# Substitutions in a nanobody against a PEGA domain-containing protein

The target is a PEGA domain-containing protein from Microvirgula, possibly just one domain of it.

Target sequence: MKRLSLVALLALTACALPHTDVRTATLRPTLSVVGAPARAQLFVDGIAAGDASQYDGVRQTLTVEEGPHQLRVAADGQDLYRQQVLLTNGERHVIRLGEAAR

Starting nanobody, numbered sequentially along the chain: QVQLVESGGGLVRTGGSLRLSCAASGSGSDIYSAKWYRQAPGLQREWIATIFLGGMTAYASSVEGRFTGSRENEETVYLYLNNLEPEDTAVYYCEVKLKGSDTSYWGQGTQVTVSS

Every structure and outcome here is a computational prediction, and none has been tested experimentally.

## Round 1: Met56→Gly

The starting nanobody is the current lead. Its Met56, in the CDR2 loop, rests against target Val44, Ile47, Ala49, Leu62 and Val64. What happens when glycine replaces it?

Prediction: The substitution is expected to hurt badly, leaving no reliable placement on the target. Methionine probably fills a hydrophobic patch that glycine leaves bare.

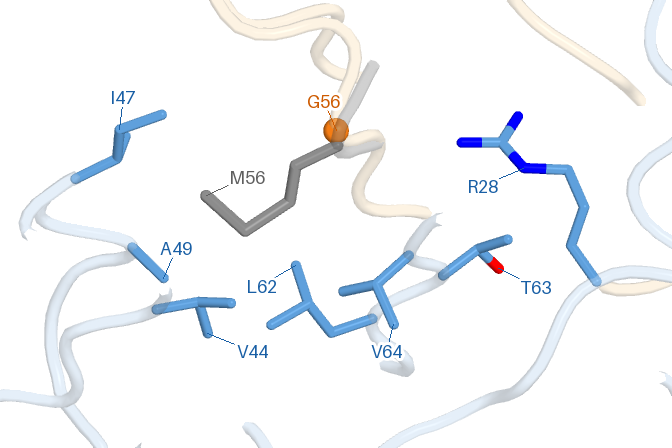
Met56→Gly overlaid on the lead's pose, with the old side chain gray, the new residue orange and target residues, including Val44, Leu62 and Val64, blue. Dashes in these pictures mark polar contacts in a single prediction; the text follows the consensus of the predictions, so the two can differ.

## Round 2: Phe52→Tyr

Binder Phe52, also in CDR2, lies against target Ile47 and Ala49. What does tyrosine's extra hydroxyl do here?

Prediction: The variant comes out far behind, with no dependable binding mode. A polar tip may be hard to accommodate among these nonpolar side chains.

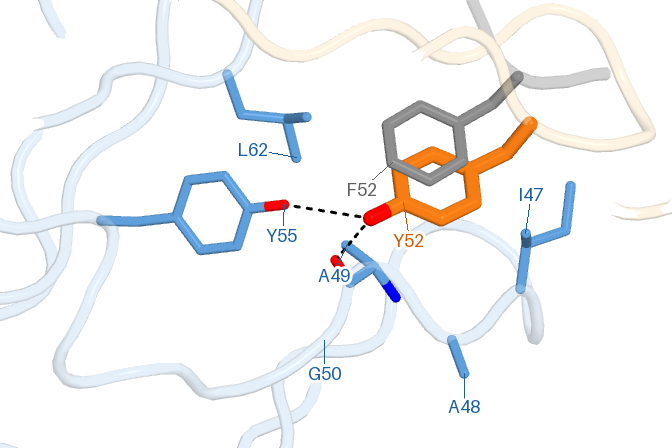
Phe52→Tyr beside target Ile47, Ala49 and Leu62.

## Round 3: Phe52→Met/Thr57→Leu/Tyr59→Gln

While binder Phe52 touches target Ile47 and Ala49, its CDR2 neighbours Thr57 and Tyr59 form backbone-to-backbone hydrogen bonds with target Thr63 and Thr61, respectively. How do methionine, leucine and glutamine compare?

Prediction: Together they are expected to hurt greatly. The complex becomes uncertain, and no single substitution can be blamed.

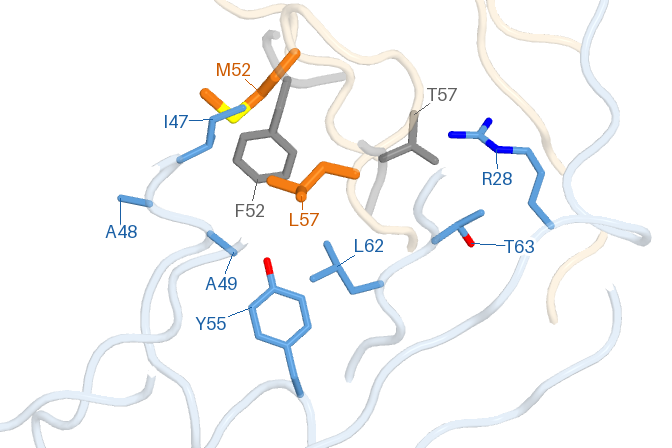
Phe52→Met/Thr57→Leu overlaid on the lead's pose near target Ile47, Ala49 and Thr63.

## Round 4: Phe52→Gly/Gly55→Asn/Tyr59→Phe

Binder Gly55, in CDR2, hydrogen-bonds through its backbone to target Arg28. Suppose it gains an amide, Phe52 loses the ring touching target Ile47 and Ala49, and Tyr59, paired with target Thr61, loses its hydroxyl. What follows?

Prediction: This design falls far behind and finds no convincing position. Lost nonpolar contact at 52 is one possible cause, though it is not isolated here.

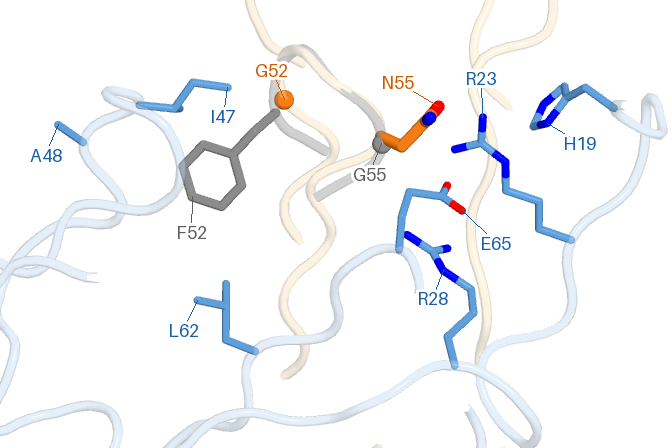
Phe52→Gly/Gly55→Asn overlaid on the lead's pose near target Arg28, Ile47 and Glu65.

## Round 5: Thr57→Asn

Binder Thr57 pairs with target Thr63 through the main chain, as asparagine also could. Does the side chain matter?

Prediction: Asparagine is expected to hurt severely, and the docking becomes unreliable. The backbone contact alone does not explain why.

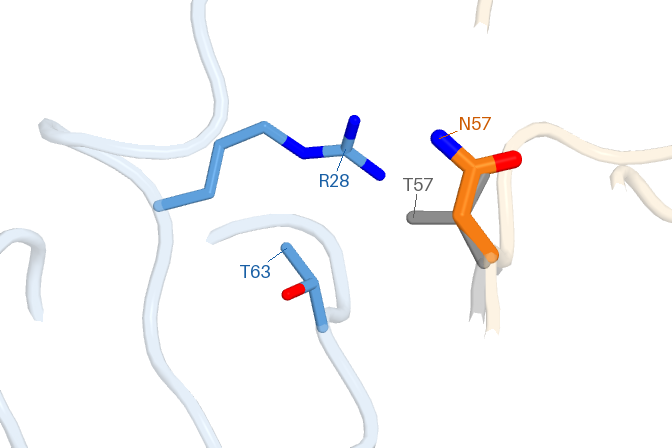
Thr57→Asn overlaid on the lead's pose near target Arg28 and Thr63.

## Round 6: Phe52→Pro/Leu53→Asp/Tyr59→Phe

In the binder's CDR2, Phe52 meets target Ile47 and Ala49, Leu53 just grazes target Ile47, and Tyr59 pairs with target Thr61. How does the loop take proline, aspartate and phenylalanine?

Prediction: The trio comes out well behind, with no trustworthy complex. Proline may distort the backbone, or aspartate may sit poorly beside a nonpolar surface.

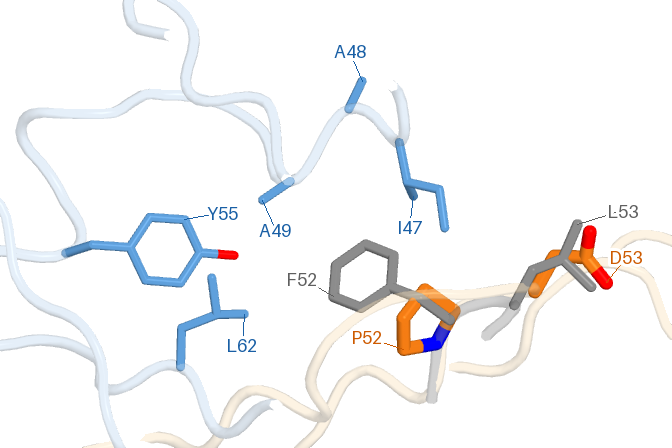
Phe52→Pro/Leu53→Asp overlaid on the lead's pose near target Ile47, Ala48 and Ala49.

## Round 7: Gly55→Asp

The backbone of binder Gly55 bonds to the positively charged target Arg28. What does a negative side chain bring?

Prediction: Aspartate is expected to hurt a great deal, and the nanobody has no settled placement. Repulsion from nearby target Glu65 could outweigh any attraction to the arginine.

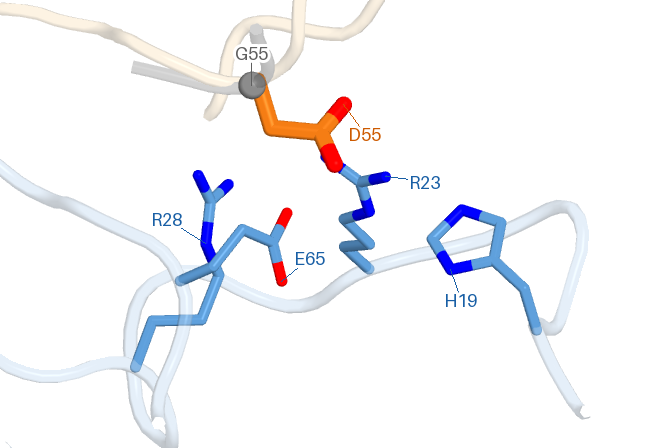
Gly55→Asp overlaid on the lead's pose near target Arg23, Arg28 and Glu65.

## Round 8: Phe52→Ala/Ala58→Thr/Tyr59→Leu

Binder Ala58, in CDR2, sits against target Tyr55. What if it grows to threonine, while Phe52, on target Ile47 and Ala49, shrinks to alanine and Tyr59, paired with target Thr61, becomes leucine?

Prediction: The variant lands far behind, its position unresolved. A gap at 52 and crowding at 58 are both plausible causes.

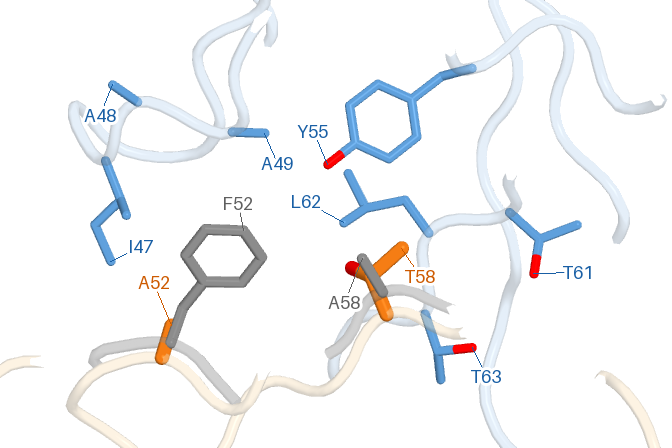
Phe52→Ala/Ala58→Thr overlaid on the lead's pose near target Ile47, Ala49 and Tyr55.

## Round 9: Leu53→Val/Met56→Lys/Tyr59→Leu

Binder Leu53 brushes target Ile47, Met56 covers the patch around target Val44 and Leu62, and Tyr59 bonds to target Thr61. Can valine, lysine and leucine take over?

Prediction: The set is expected to hurt heavily, and no credible interface emerges. Burying lysine's charge is the likeliest problem, although the other substitutions may contribute.

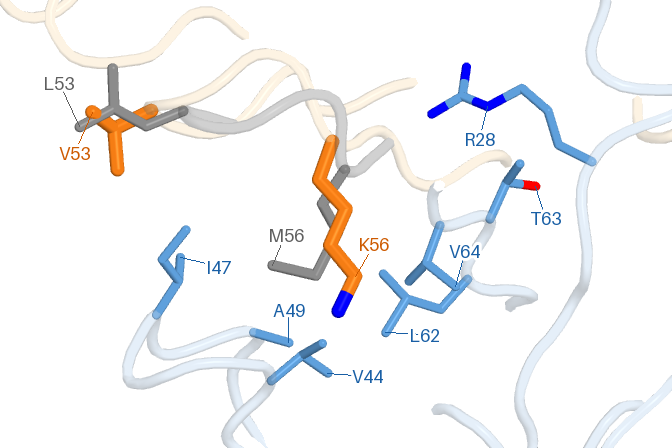
Leu53→Val/Met56→Lys overlaid on the lead's pose near target Val44, Ile47 and Leu62.

## Round 10: Ala58→Phe

The methyl group of binder Ala58 touches target Tyr55. How does an aromatic ring fare beside that tyrosine?

Prediction: Phenylalanine comes out behind by a wide margin, without a reliable docking. There is probably too little room for a ring.

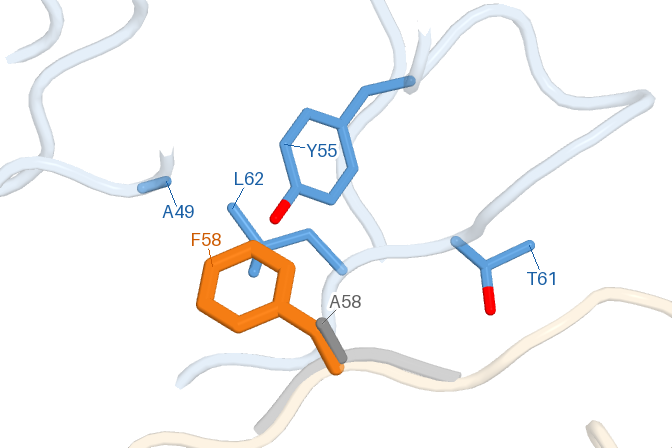
Ala58→Phe overlaid on the lead's pose near target Tyr55, Thr61 and Leu62.

## Round 11: Phe52→Ile/Gly55→Glu/Thr57→Phe

Binder Phe52 contacts target Ile47 and Ala49, while the backbones of Gly55 and Thr57 bond to target Arg28 and Thr63. What comes of isoleucine, glutamate and phenylalanine?

Prediction: They are expected to hurt sharply, leaving the complex ill defined. An acid near target Glu65 or bulk at 57 could be responsible, but the three effects cannot be separated.

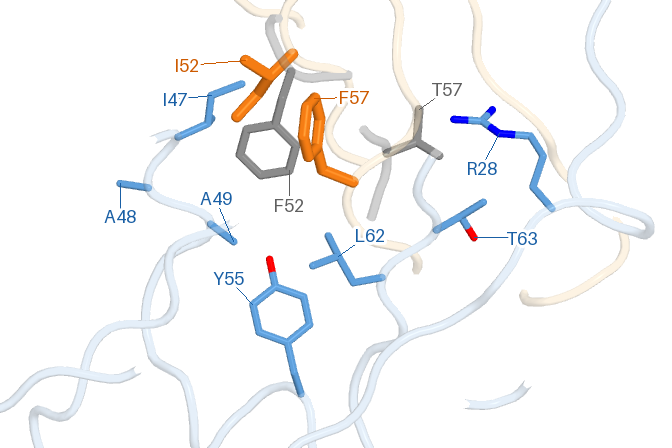
Phe52→Ile/Thr57→Phe overlaid on the lead's pose near target Ile47, Ala49 and Thr63.

## Round 12: Gly55→Arg/Thr57→Gly/Ala58→Ser

Binder Gly55 and Thr57 make backbone bonds to target Arg28 and Thr63, and Ala58 leans on target Tyr55. What happens with a positive charge at 55, no side chain at 57 and a hydroxyl at 58?

Prediction: This design comes out ahead and becomes the current lead, carrying all three substitutions forward. Binder Arg55 keeps the backbone bond to target Arg28 and lies along target Glu65, forming a salt bridge. Gly57 preserves the pairing with target Thr63, and Ser58 hydrogen-bonds to target Gln60 and the backbone of target Thr61.

The neighbours adjust too. Binder Phe52 trades target Ile47 for Leu62, and binder Leu53 settles onto that isoleucine. Met56 loses target Ala49, and Tyr59 loses its backbone bond to target Thr61. The new polar contacts plausibly outweigh these losses and the closeness of two positive arginines, though no substitution can take the credit alone.

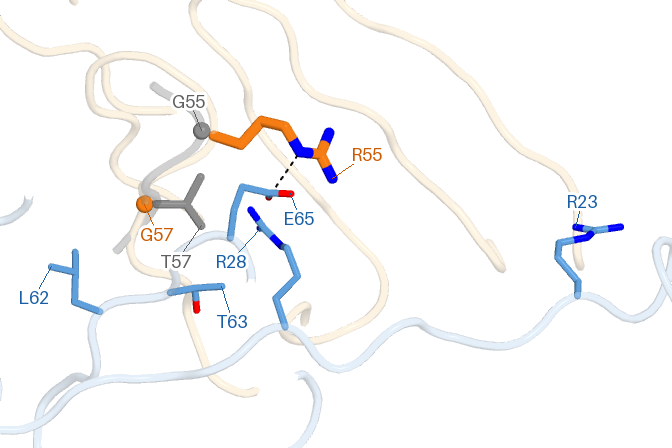
Gly55→Arg/Thr57→Gly beside target Arg28, Thr63 and Glu65.

## Round 13: Leu53→Ser/Arg55→Ile/Gly57→Asp

In the current lead, Leu53 rests on target Ile47, Arg55 engages target Arg28 and Glu65, and Gly57 pairs with target Thr63. Where do serine, isoleucine and aspartate leave the design?

Prediction: It drops far behind, with no clear binding mode. Isoleucine cannot form the salt bridge and serine offers little nonpolar surface, so either may contribute, as may the acid at 57.

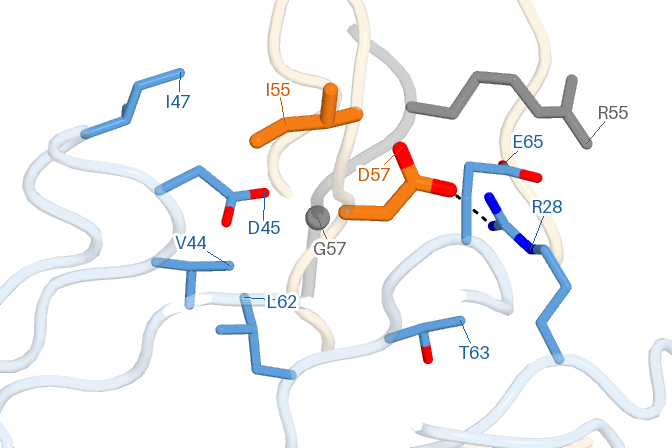
Arg55→Ile/Gly57→Asp beside target Arg28, Thr63 and Glu65.

## Round 14: Phe52→Met

Binder Phe52 now touches target Ala49 and Leu62. Can flexible, nonpolar methionine stand in for the ring?

Prediction: The swap is expected to hurt badly, and the placement becomes doubtful. Hydrophobicity alone seems insufficient here, so shape or rigidity may matter.

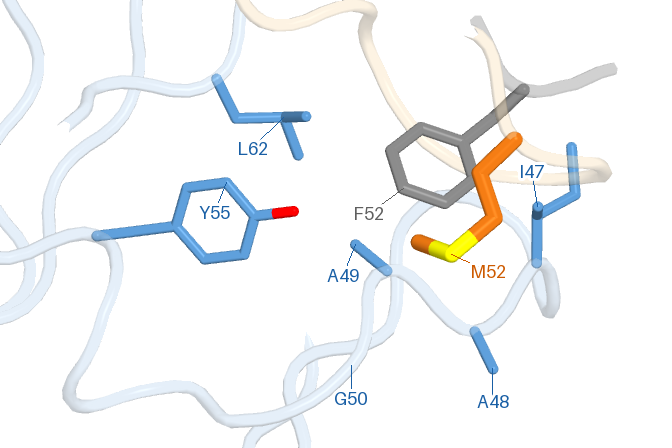
Phe52→Met overlaid on the lead's pose near target Ile47, Ala49 and Leu62.

## Round 15: Phe52→Ile

Take the same binder Phe52, against target Ala49 and Leu62. What about branched, nonpolar isoleucine?

Prediction: Isoleucine is expected to help, and it joins the current lead. Ile52 keeps only the contact with target Ala49, so added contacts do not explain the gain. A compact side chain with few conformations may fit better or steady the loop. The same substitution is part of the losing set in round 11, which shows how little a combined result says about each member.

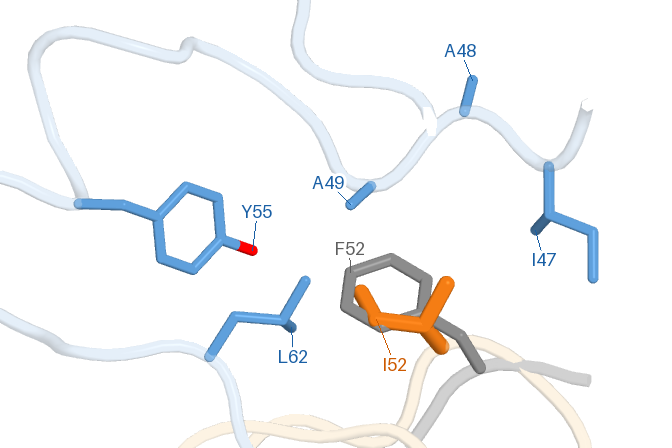
Phe52→Ile beside target Ile47, Ala49 and Leu62.

## Round 16: Ile52→Leu/Leu53→Phe/Gly57→Ala

Binder Ile52 touches target Ala49, Leu53 touches target Ile47, and Gly57 pairs with target Thr63. What do an isomer, a ring and an added methyl group change?

Prediction: The variant comes out far behind. Yet all three positions keep their partners, and binder Tyr32 gains contact with target Ile47 and a hydrogen bond to the backbone of target Ala48. Binder Tyr59 does lose a contact it has with target Thr63 in the lead, but the contacts do not readily explain so large a drop.

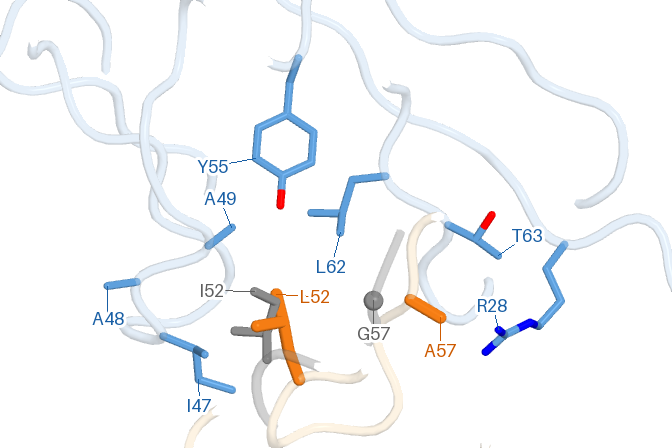
Ile52→Leu/Gly57→Ala beside target Ile47, Ala49 and Thr63.

## Round 17: Met56→Leu/Gly57→Leu/Tyr59→Leu

Binder Met56 nestles among target Val44, Ile47, Leu62 and Val64, while Gly57 bonds to target Thr63 and Tyr59 rests against it. How does leucine serve at all three binder positions?

Prediction: The leucines are expected to hurt greatly, and no dependable complex remains. Branching at 56 may fit the patch poorly, or position 57 may lack room.

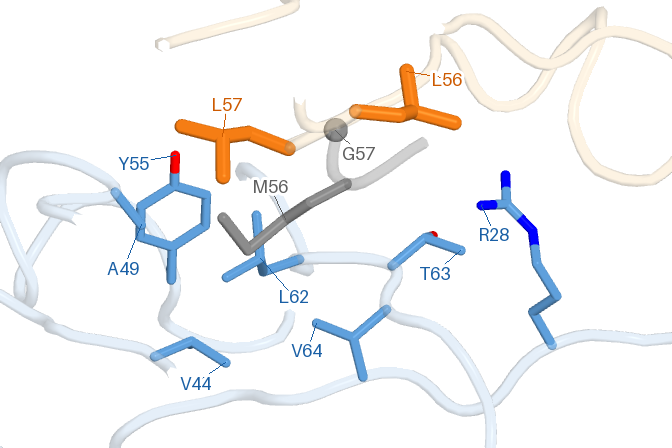
Met56→Leu/Gly57→Leu overlaid on the lead's pose near target Val44, Leu62 and Thr63.

## Round 18: Ser58→Gly

Binder Ser58 hydrogen-bonds to target Gln60 and the backbone of target Thr61. What is the effect of removing its side chain?

Prediction: Glycine comes out far behind. It makes no lasting contact with the target, and the nanobody shifts, its Tyr32 meeting target Ala48 as its Tyr59 leaves target Thr63. This suggests that the serine hydroxyl helps hold the loop in place.

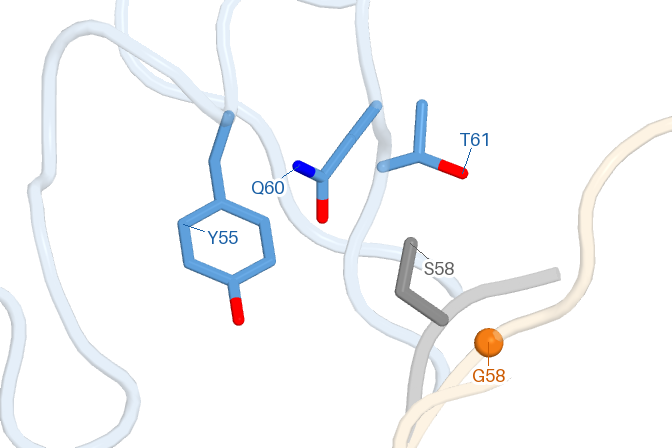
Ser58→Gly beside target Tyr55, Gln60 and Thr61.

## The resulting design: Phe52→Ile/Gly55→Arg/Thr57→Gly/Ala58→Ser

The best design overall is the lead from round 15. It comes out far ahead of the starting nanobody in the prediction, and its interface is modelled with moderate confidence.

Final sequence: QVQLVESGGGLVRTGGSLRLSCAASGSGSDIYSAKWYRQAPGLQREWIATIILGRMGSYASSVEGRFTGSRENEETVYLYLNNLEPEDTAVYYCEVKLKGSDTSYWGQGTQVTVSS

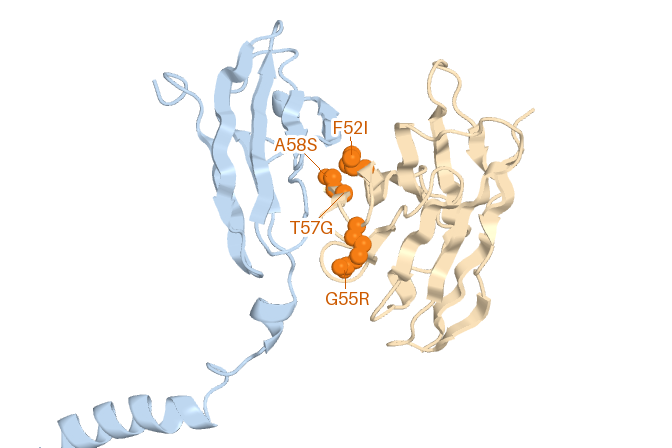
The whole final complex, with the target pale blue, the binder pale orange and the side chains that differ from the start as orange spheres.

## What does this target want from a binder?

The predictions favor a CDR2 loop that covers the target's hydrophobic patch and makes polar contacts beside it. Binder Met56 is central, lying among target Val44, Ile47, Leu62 and Val64, with support from binder Leu53 on target Ile47 and binder Tyr59 on target Thr63. At binder position 52, facing target Ala49, isoleucine is preferred to phenylalanine, while tyrosine and methionine are each expected to hurt.

For the polar contacts, the predictions favor binder Arg55, Gly57 and Ser58 as a set: a positive side chain reaching target Glu65, a backbone paired with target Thr63, and a small hydroxyl-bearing residue for target Gln60 and Thr61. Of these, only serine is tested by removing it alone.

The predictions argue against aspartate at binder position 55, glycine at 56, asparagine at 57, and either a large ring or no side chain at 58. Lysine at 56 and bulky residues at 57 also look unfavorable, though they appear only alongside other substitutions.